Minibinder substitutions against a DUF5348 domain-containing protein

The starting design was a helical minibinder of 71 residues, lying across helix and strand surfaces of its target, a DUF5348 domain-containing protein from Ruminiclostridium papyrosolvens. All structures and binding effects described here were computed, not measured.

Target: MNSNYLKALERLKSAKSEIESFWEEGQNDNKGFENKQAYRILENVIENMGTAVYKLKRYSMQTIEGELLEHSHLDKFELIRNDNGKGIGYSFSCGDYLEVFDNESREWYAGRVEHTTRSGVTGYYFYCNELGHPFLYSGMKARVRRDE

Starting design: RMTLRELREEMDRLAEKLRRGERLTAEDLETVRRIREAGYDDDMIGKLAERNGEKYQSYYSALSEEASRQQ

Modelled complex:
Amino acid sequence: MNSNYLKALERLKSAKSEIESFWEEGQNDNKGFENKQAYRILENVIENMGTAVYKLKRYSMQTIEGELLEHSHLDKFELIRNDNGKGIGYSFSCGDYLEVFDNESREWYAGRVEHTTRSGVTGYYFYCNELGHPFLYSGMKARVRRDE
Amino acid sequence: RMTLRELREEMDRLAEKLRRGERLTAEDLETVRRIREAGYDDDMIGKLAERNGEKYQSYYSALSEEASRQQ
Repeated sequence: MNSNYLKALERLKSAKSEIESFWEEGQNDNKGFENKQAYRILENVIENMGTAVYKLKRYSMQTIEGELLEHSHLDKFELIRNDNGKGIGYSFSCGDYLEVFDNESREWYAGRVEHTTRSGVTGYYFYCNELGHPFLYSGMKARVRRDE
Repeated sequence: RMTLRELREEMDRLAEKLRRGERLTAEDLETVRRIREAGYDDDMIGKLAERNGEKYQSYYSALSEEASRQQ
């Protein structure tokens, strides 16, 4: 992520914290139409700022790139790192964050690992509306963010 | 549209059901589906975990796995 976006992230963190402090204190005098409207409006802004901070922090992290490998005895996938050929040390569970490279669009997409037992088809898939929730498969190009 | 408070309350309720070994009802399964969508569109599960504790990521994983298993 470029330095301008990193600077914007730091400003966003500070602004969210300051606005949230005023919003919390403002609840002490929260009667009347205008105060109730202001409370709700600011709550939504703070929530959206929190989402933006959370996502930008994730995208500021380094990546570990690799290929998925299915552990057949667990029916789960692990990422095998390109840089050393070793697994990352855990298998993906539902709700786990993942980025997948789509060969058709040649773009990275963010999403989550999920599981289905649809009639005739069972397995882990990449929950991503843009890609139509593709099933995970061995050799799929993927990456995770360093969670330090 | 599900609020962060409603999300927390539903996840607490459903996680407790799983802890007791109870099966999820059809209504519970629909609630898990709505939680999944809220987690994707607005990253509500990530926000809940940041605000109220990382346990909510684990709760979601357990709920989603169980819902898939029951279907």

Binder helix 2 placed R36 and Y40 against target Y127. Helix 3 lay along the target helix bearing E47, T51 and Y54, and helix 4 ran past target C94, E114 and H115. Each mutant was built on the baseline, the best design up to that point.

1. The mutant with G to L at position 39, I to E at 45 and E to N at 50 showed better predicted binding. The pose shifted. Position 45, previously without steady contact, now packed on target Y54 and formed salt bridges with R58 and R112, a basic patch suited to glutamate. N50 gave up a salt bridge with target K57 and rested on G50, while L39 lost a backbone hydrogen bond to target R112. Their separate contributions were unknown, and all three entered the baseline.

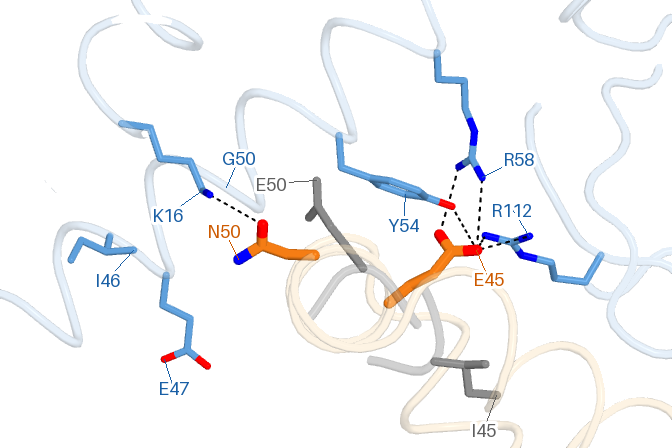
E50N and I45E near target G50, Y54, R58 and R112, with old side chains gray, new ones orange and target residues blue. Each close-up shows one of several predicted models, with close polar atoms joined by dashes; the text goes by what most predictions agree on, which may be fewer bonds.

2. Modelled with the target, the mutant with Y to F at position 40, D to S at 43 and E to K at 45 seemed a far weaker binder. It had no reliable pose. D43 had paired with target K55 and E45 with the two arginines, so removing one negative charge and reversing the other may have hurt, as may losing the hydroxyl of Y40.

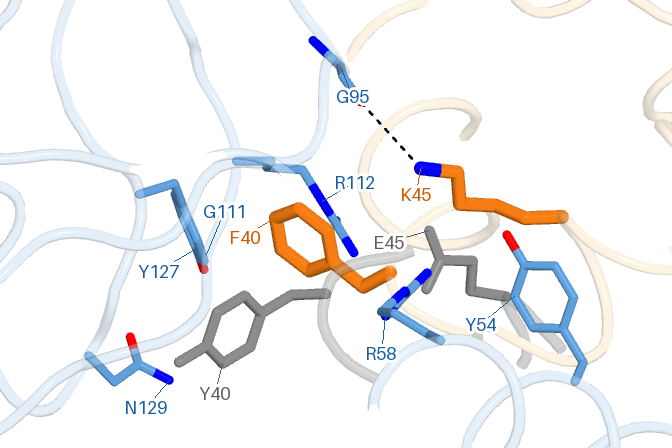
Y40F and E45K with target Y54, R58, R112, Y127 and N129.

3. Changing S to N at position 68 left the predicted hold looser than the baseline's. Serine, in helix 4, had hydrogen-bonded to target H115 and, through its backbone, to T117. Asparagine only packed on H115, perhaps because it fitted this spot less well.

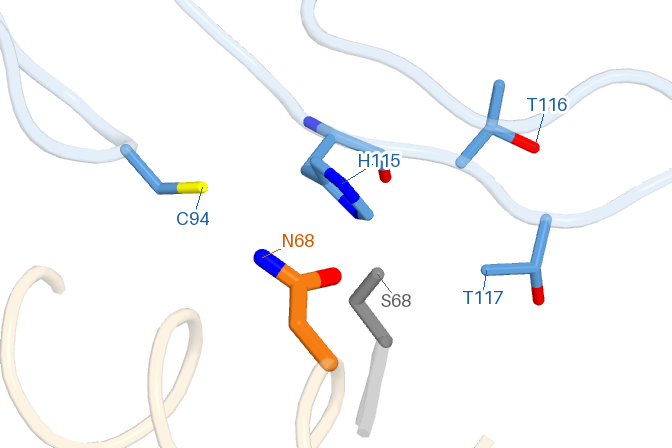
S68N beside target H115, T116 and T117.

4. With Y to R at position 40, the binder was expected to bind far worse. No dependable pose emerged. Tyrosine had packed on target Y127, C128 and N129 and hydrogen-bonded to E130 and the N129 backbone. A flexible, charged chain was probably a poor replacement for its flat ring.

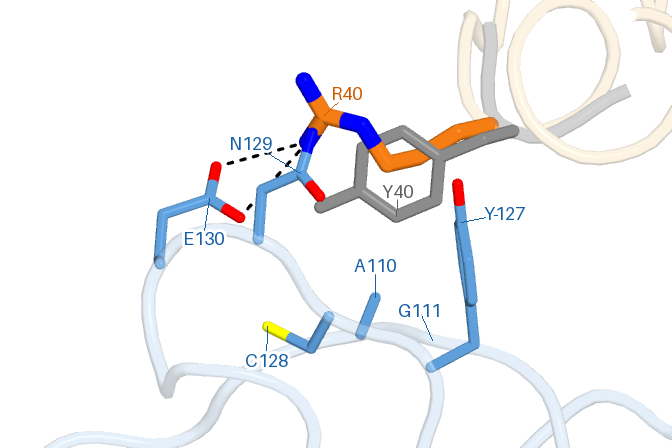
Y40R near target Y127, C128, N129 and E130.

5. The mutant with G to A at position 46 showed better computed binding. Glycine had only grazed target T51 and Y54, whereas alanine packed on both, and binder N50 gained a hydrogen bond to the target G50 backbone. The methyl group plausibly filled a small gap and steadied helix 3. A46 joined the baseline.

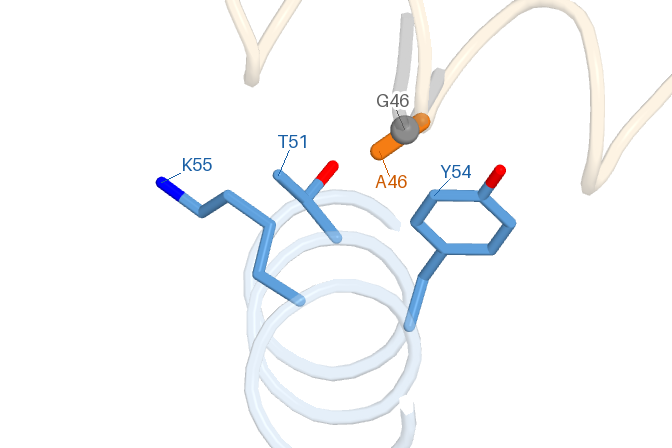
G46A facing target T51, Y54 and K55.

6. In the model, the mutant with E to R at position 37, A to D at 46 and S to Y at 64 appeared a much weaker binder. Its placement was uncertain. E37 had been peripheral, but A46 had sat against target T51 and Y54, and S64 against C94. Charge at the first site or bulk at the second may have been hard to accommodate.

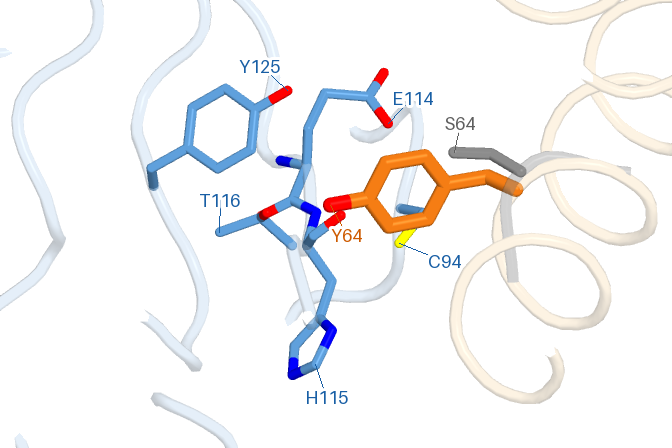
S64Y near target C94, E114 and H115.

7. Changing L to Q at position 39, A to W at 46 and S to N at 68 left the predicted hold far looser. The complex could not be modelled with confidence. L39 had only brushed target R112, and N68 had already scored unfavorably alone. Tryptophan may also have overfilled the space beside target T51 and Y54.

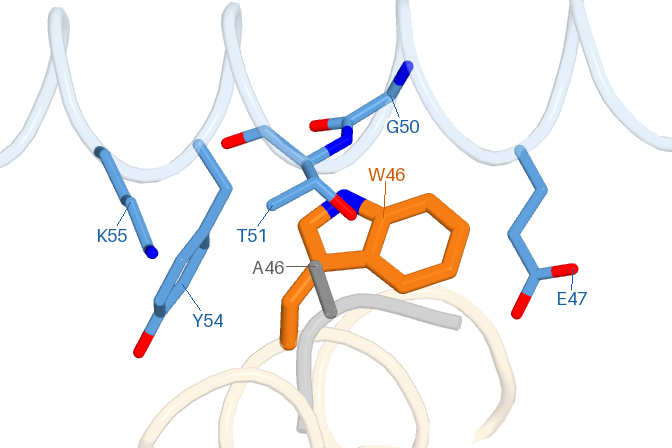
A46W beside target T51, Y54 and K55.

8. With L to Y at position 39, Y to H at 40 and A to K at 49, the binder was predicted to bind worse. Y39 gained packing on target G95 and R112. H40 stayed on target Y127 but exchanged C128 and N129 for R112 and E114. K49 still packed on target Y54, as alanine had, but brought a positive charge near R112. That repulsion may have offset the new contacts.

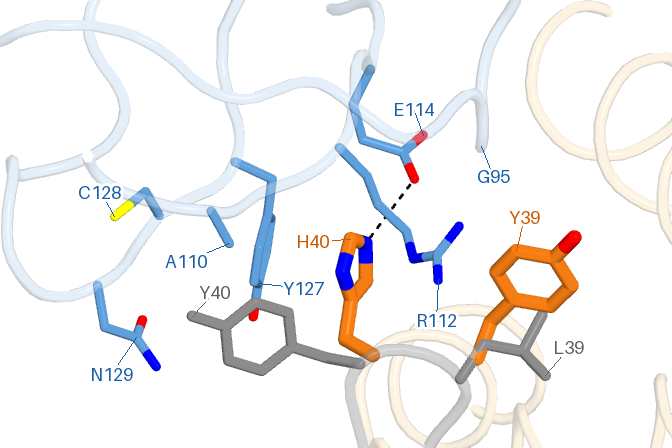
Y40H and L39Y among target G95, R112, E114 and Y127.

9. The mutant with A to K at position 46, A to P at 49 and S to H at 61 showed much poorer predicted binding. No trustworthy pose was found. Both alanines had packed on target Y54, and S61 had hydrogen-bonded to the target C94 backbone. Proline tends to disrupt helices, and the longer side chains may have crowded the interface.

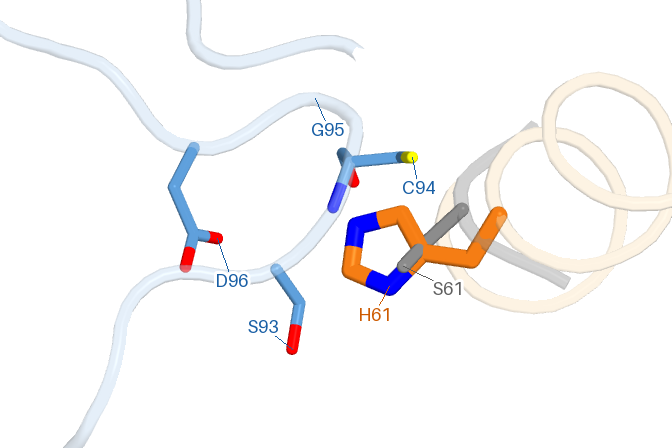
S61H near target S93, C94, G95 and D96.

10. Modelled in complex, the mutant with S to A at position 64 seemed a stronger binder. Alanine lost serine's hydrogen bond to target E114 but kept its packing on C94, which binder Y60 now also contacted. A small, nonpolar, helix-favoring residue apparently suited the site. A64 was carried into the baseline.

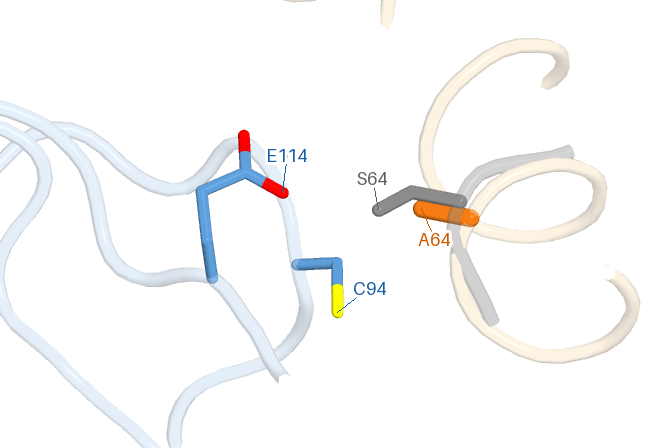
S64A beside target C94 and E114.

11. Changing R to L at position 36, L to E at 39 and Y to R at 60 left the computed hold much looser. The binder had no convincing placement. R36 had formed a salt bridge with target E114, and Y60 a hydrogen bond with it. Replacing both partners while adding an acid in helix 2 may have been costly.

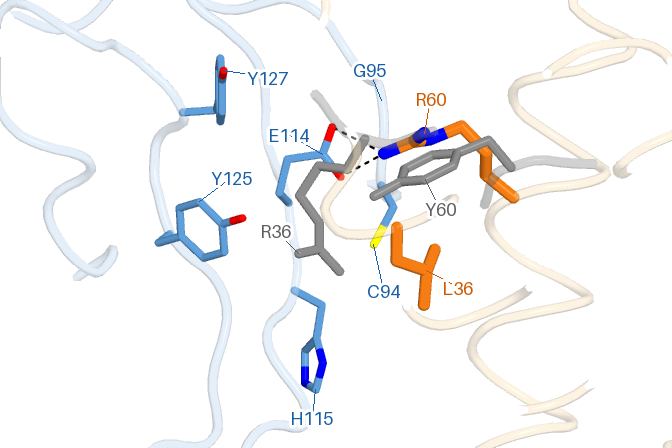
Y60R and R36L around target C94, G95, E114 and Y127.

12. With K to Y at position 47, the binder was expected to bind worse. Both side chains packed on target E47, though only lysine complemented its charge. Binder N50 lost its hold on target Y54 and its hydrogen bond to G50, and binder D42 left target K55, suggesting that helix 3 sat less well.

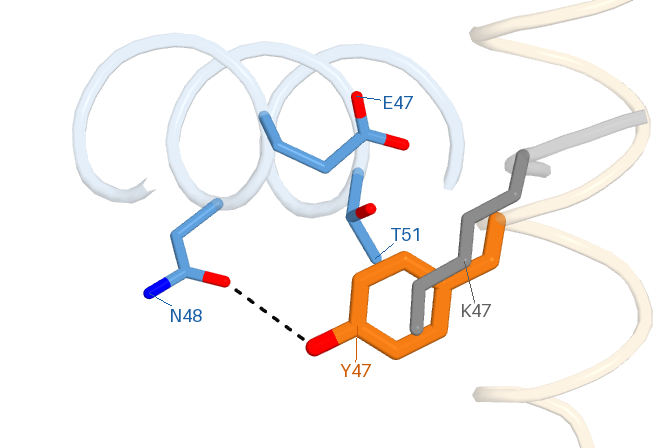
K47Y near target E47, N48 and T51.

13. The mutant with Y to F at position 40, E to A at 45 and N to D at 50 showed far poorer predicted binding. F40 kept its packing but could not hydrogen-bond to target N129. A45 lost the contacts with target Y54 and both arginine salt bridges. D50 traded target G50 and Y54 for a salt bridge with K16, which apparently did not compensate.

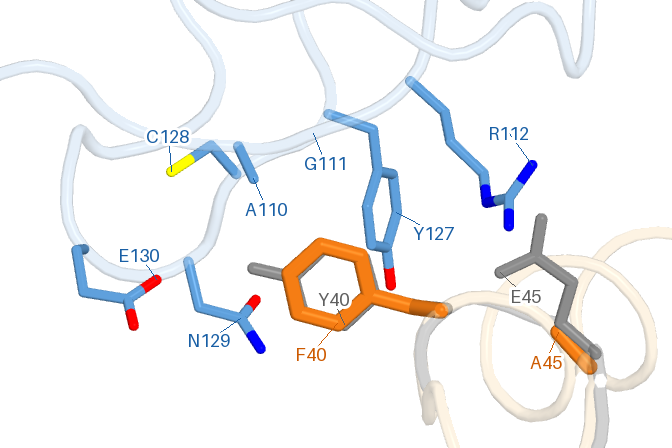
Y40F and E45A with target R112, Y127, C128 and N129.

14. As modelled, the mutant with Y to R at position 40, E to F at 65 and Q to L at 71 appeared a far weaker binder. R40 retained only target Y127. F65 swapped a salt bridge with target K76 for packing on H115, and position 71 remained marginal. The result echoed R40 alone, leaving the other two effects unresolved.

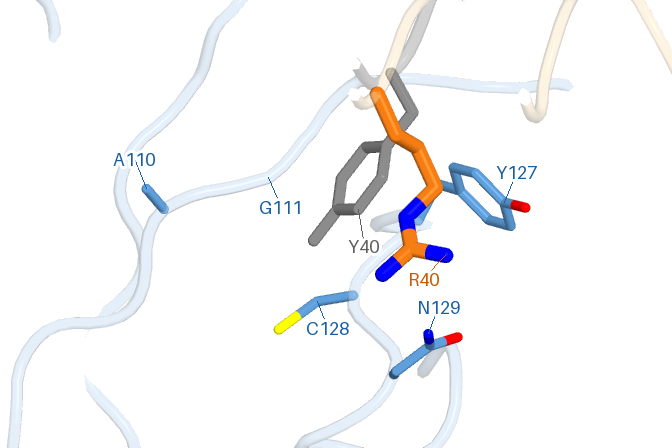
Y40R near target Y127, C128 and N129.

15. Changing Y to S at position 60 left the predicted hold far looser. No reliable pose remained. Tyrosine had covered target C94 and G95 and hydrogen-bonded to E114, and serine was presumably too short for either role.

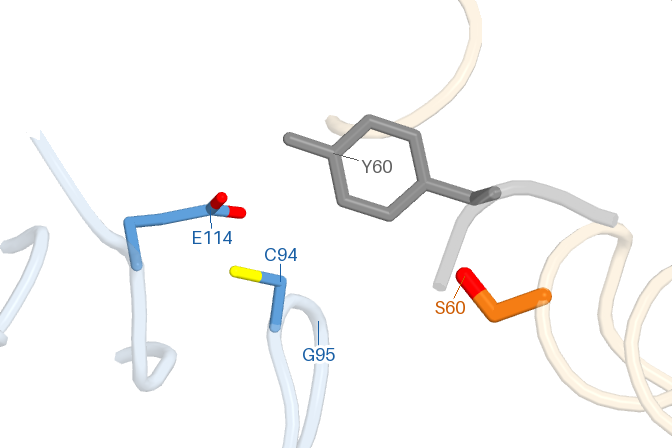
Y60S with target C94, G95 and E114.

16. With S to D at position 68, the binder was predicted to bind far worse. Aspartate hydrogen-bonded to and packed on target H115 and T117, so local contacts did not explain the drop. Farther off, binder Y40 moved from target C128 and N129 toward R112 and E114, hinting at a disturbed fit.

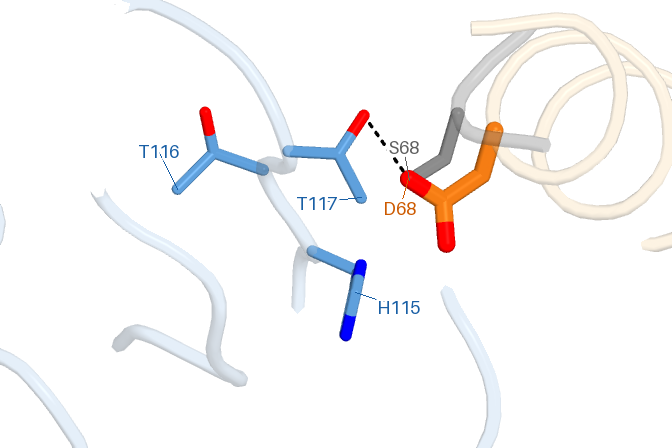
S68D beside target H115, T116 and T117.

The best design was mutant 10, carrying G39L, I45E, G46A, E50N and S64A. Its modelled interface was confident, and its predicted binding was far better than that of the starting design.

Final design: RMTLRELREEMDRLAEKLRRGERLTAEDLETVRRIREALYDDDMEAKLANRNGEKYQSYYSALAEEASRQQ

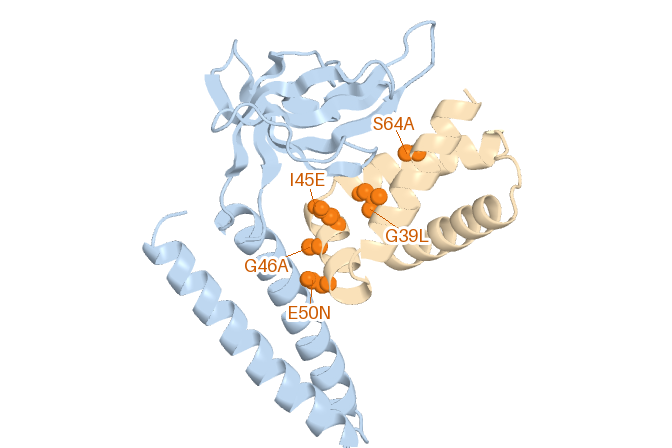
The whole final complex, with the target pale blue, the binder pale orange and side chains differing from the start as orange spheres.

The predictions favored two tyrosines on the binder: Y40 against target Y127 to N129, and Y60 across target C94, G95 and E114. They also favored small side chains at close approaches, with alanine at 46 against target T51 and Y54, alanine at 64 against C94, and serine at 68 beside H115. Lysine was preferred to tyrosine at 47, opposite target E47.

The best model also matched charges, pairing binder E45 with target R58 and R112, D43 with K55, R36 with E114, and E65 with K76, although these positions were never varied alone. The predictions argued against arginine at 40, serine at 60, and asparagine or aspartate at 68. Less certainly, since the evidence came from combined substitutions, they disfavored bulk or charge at 46, bulk at 64, proline in helix 3, and positive charge near target R112.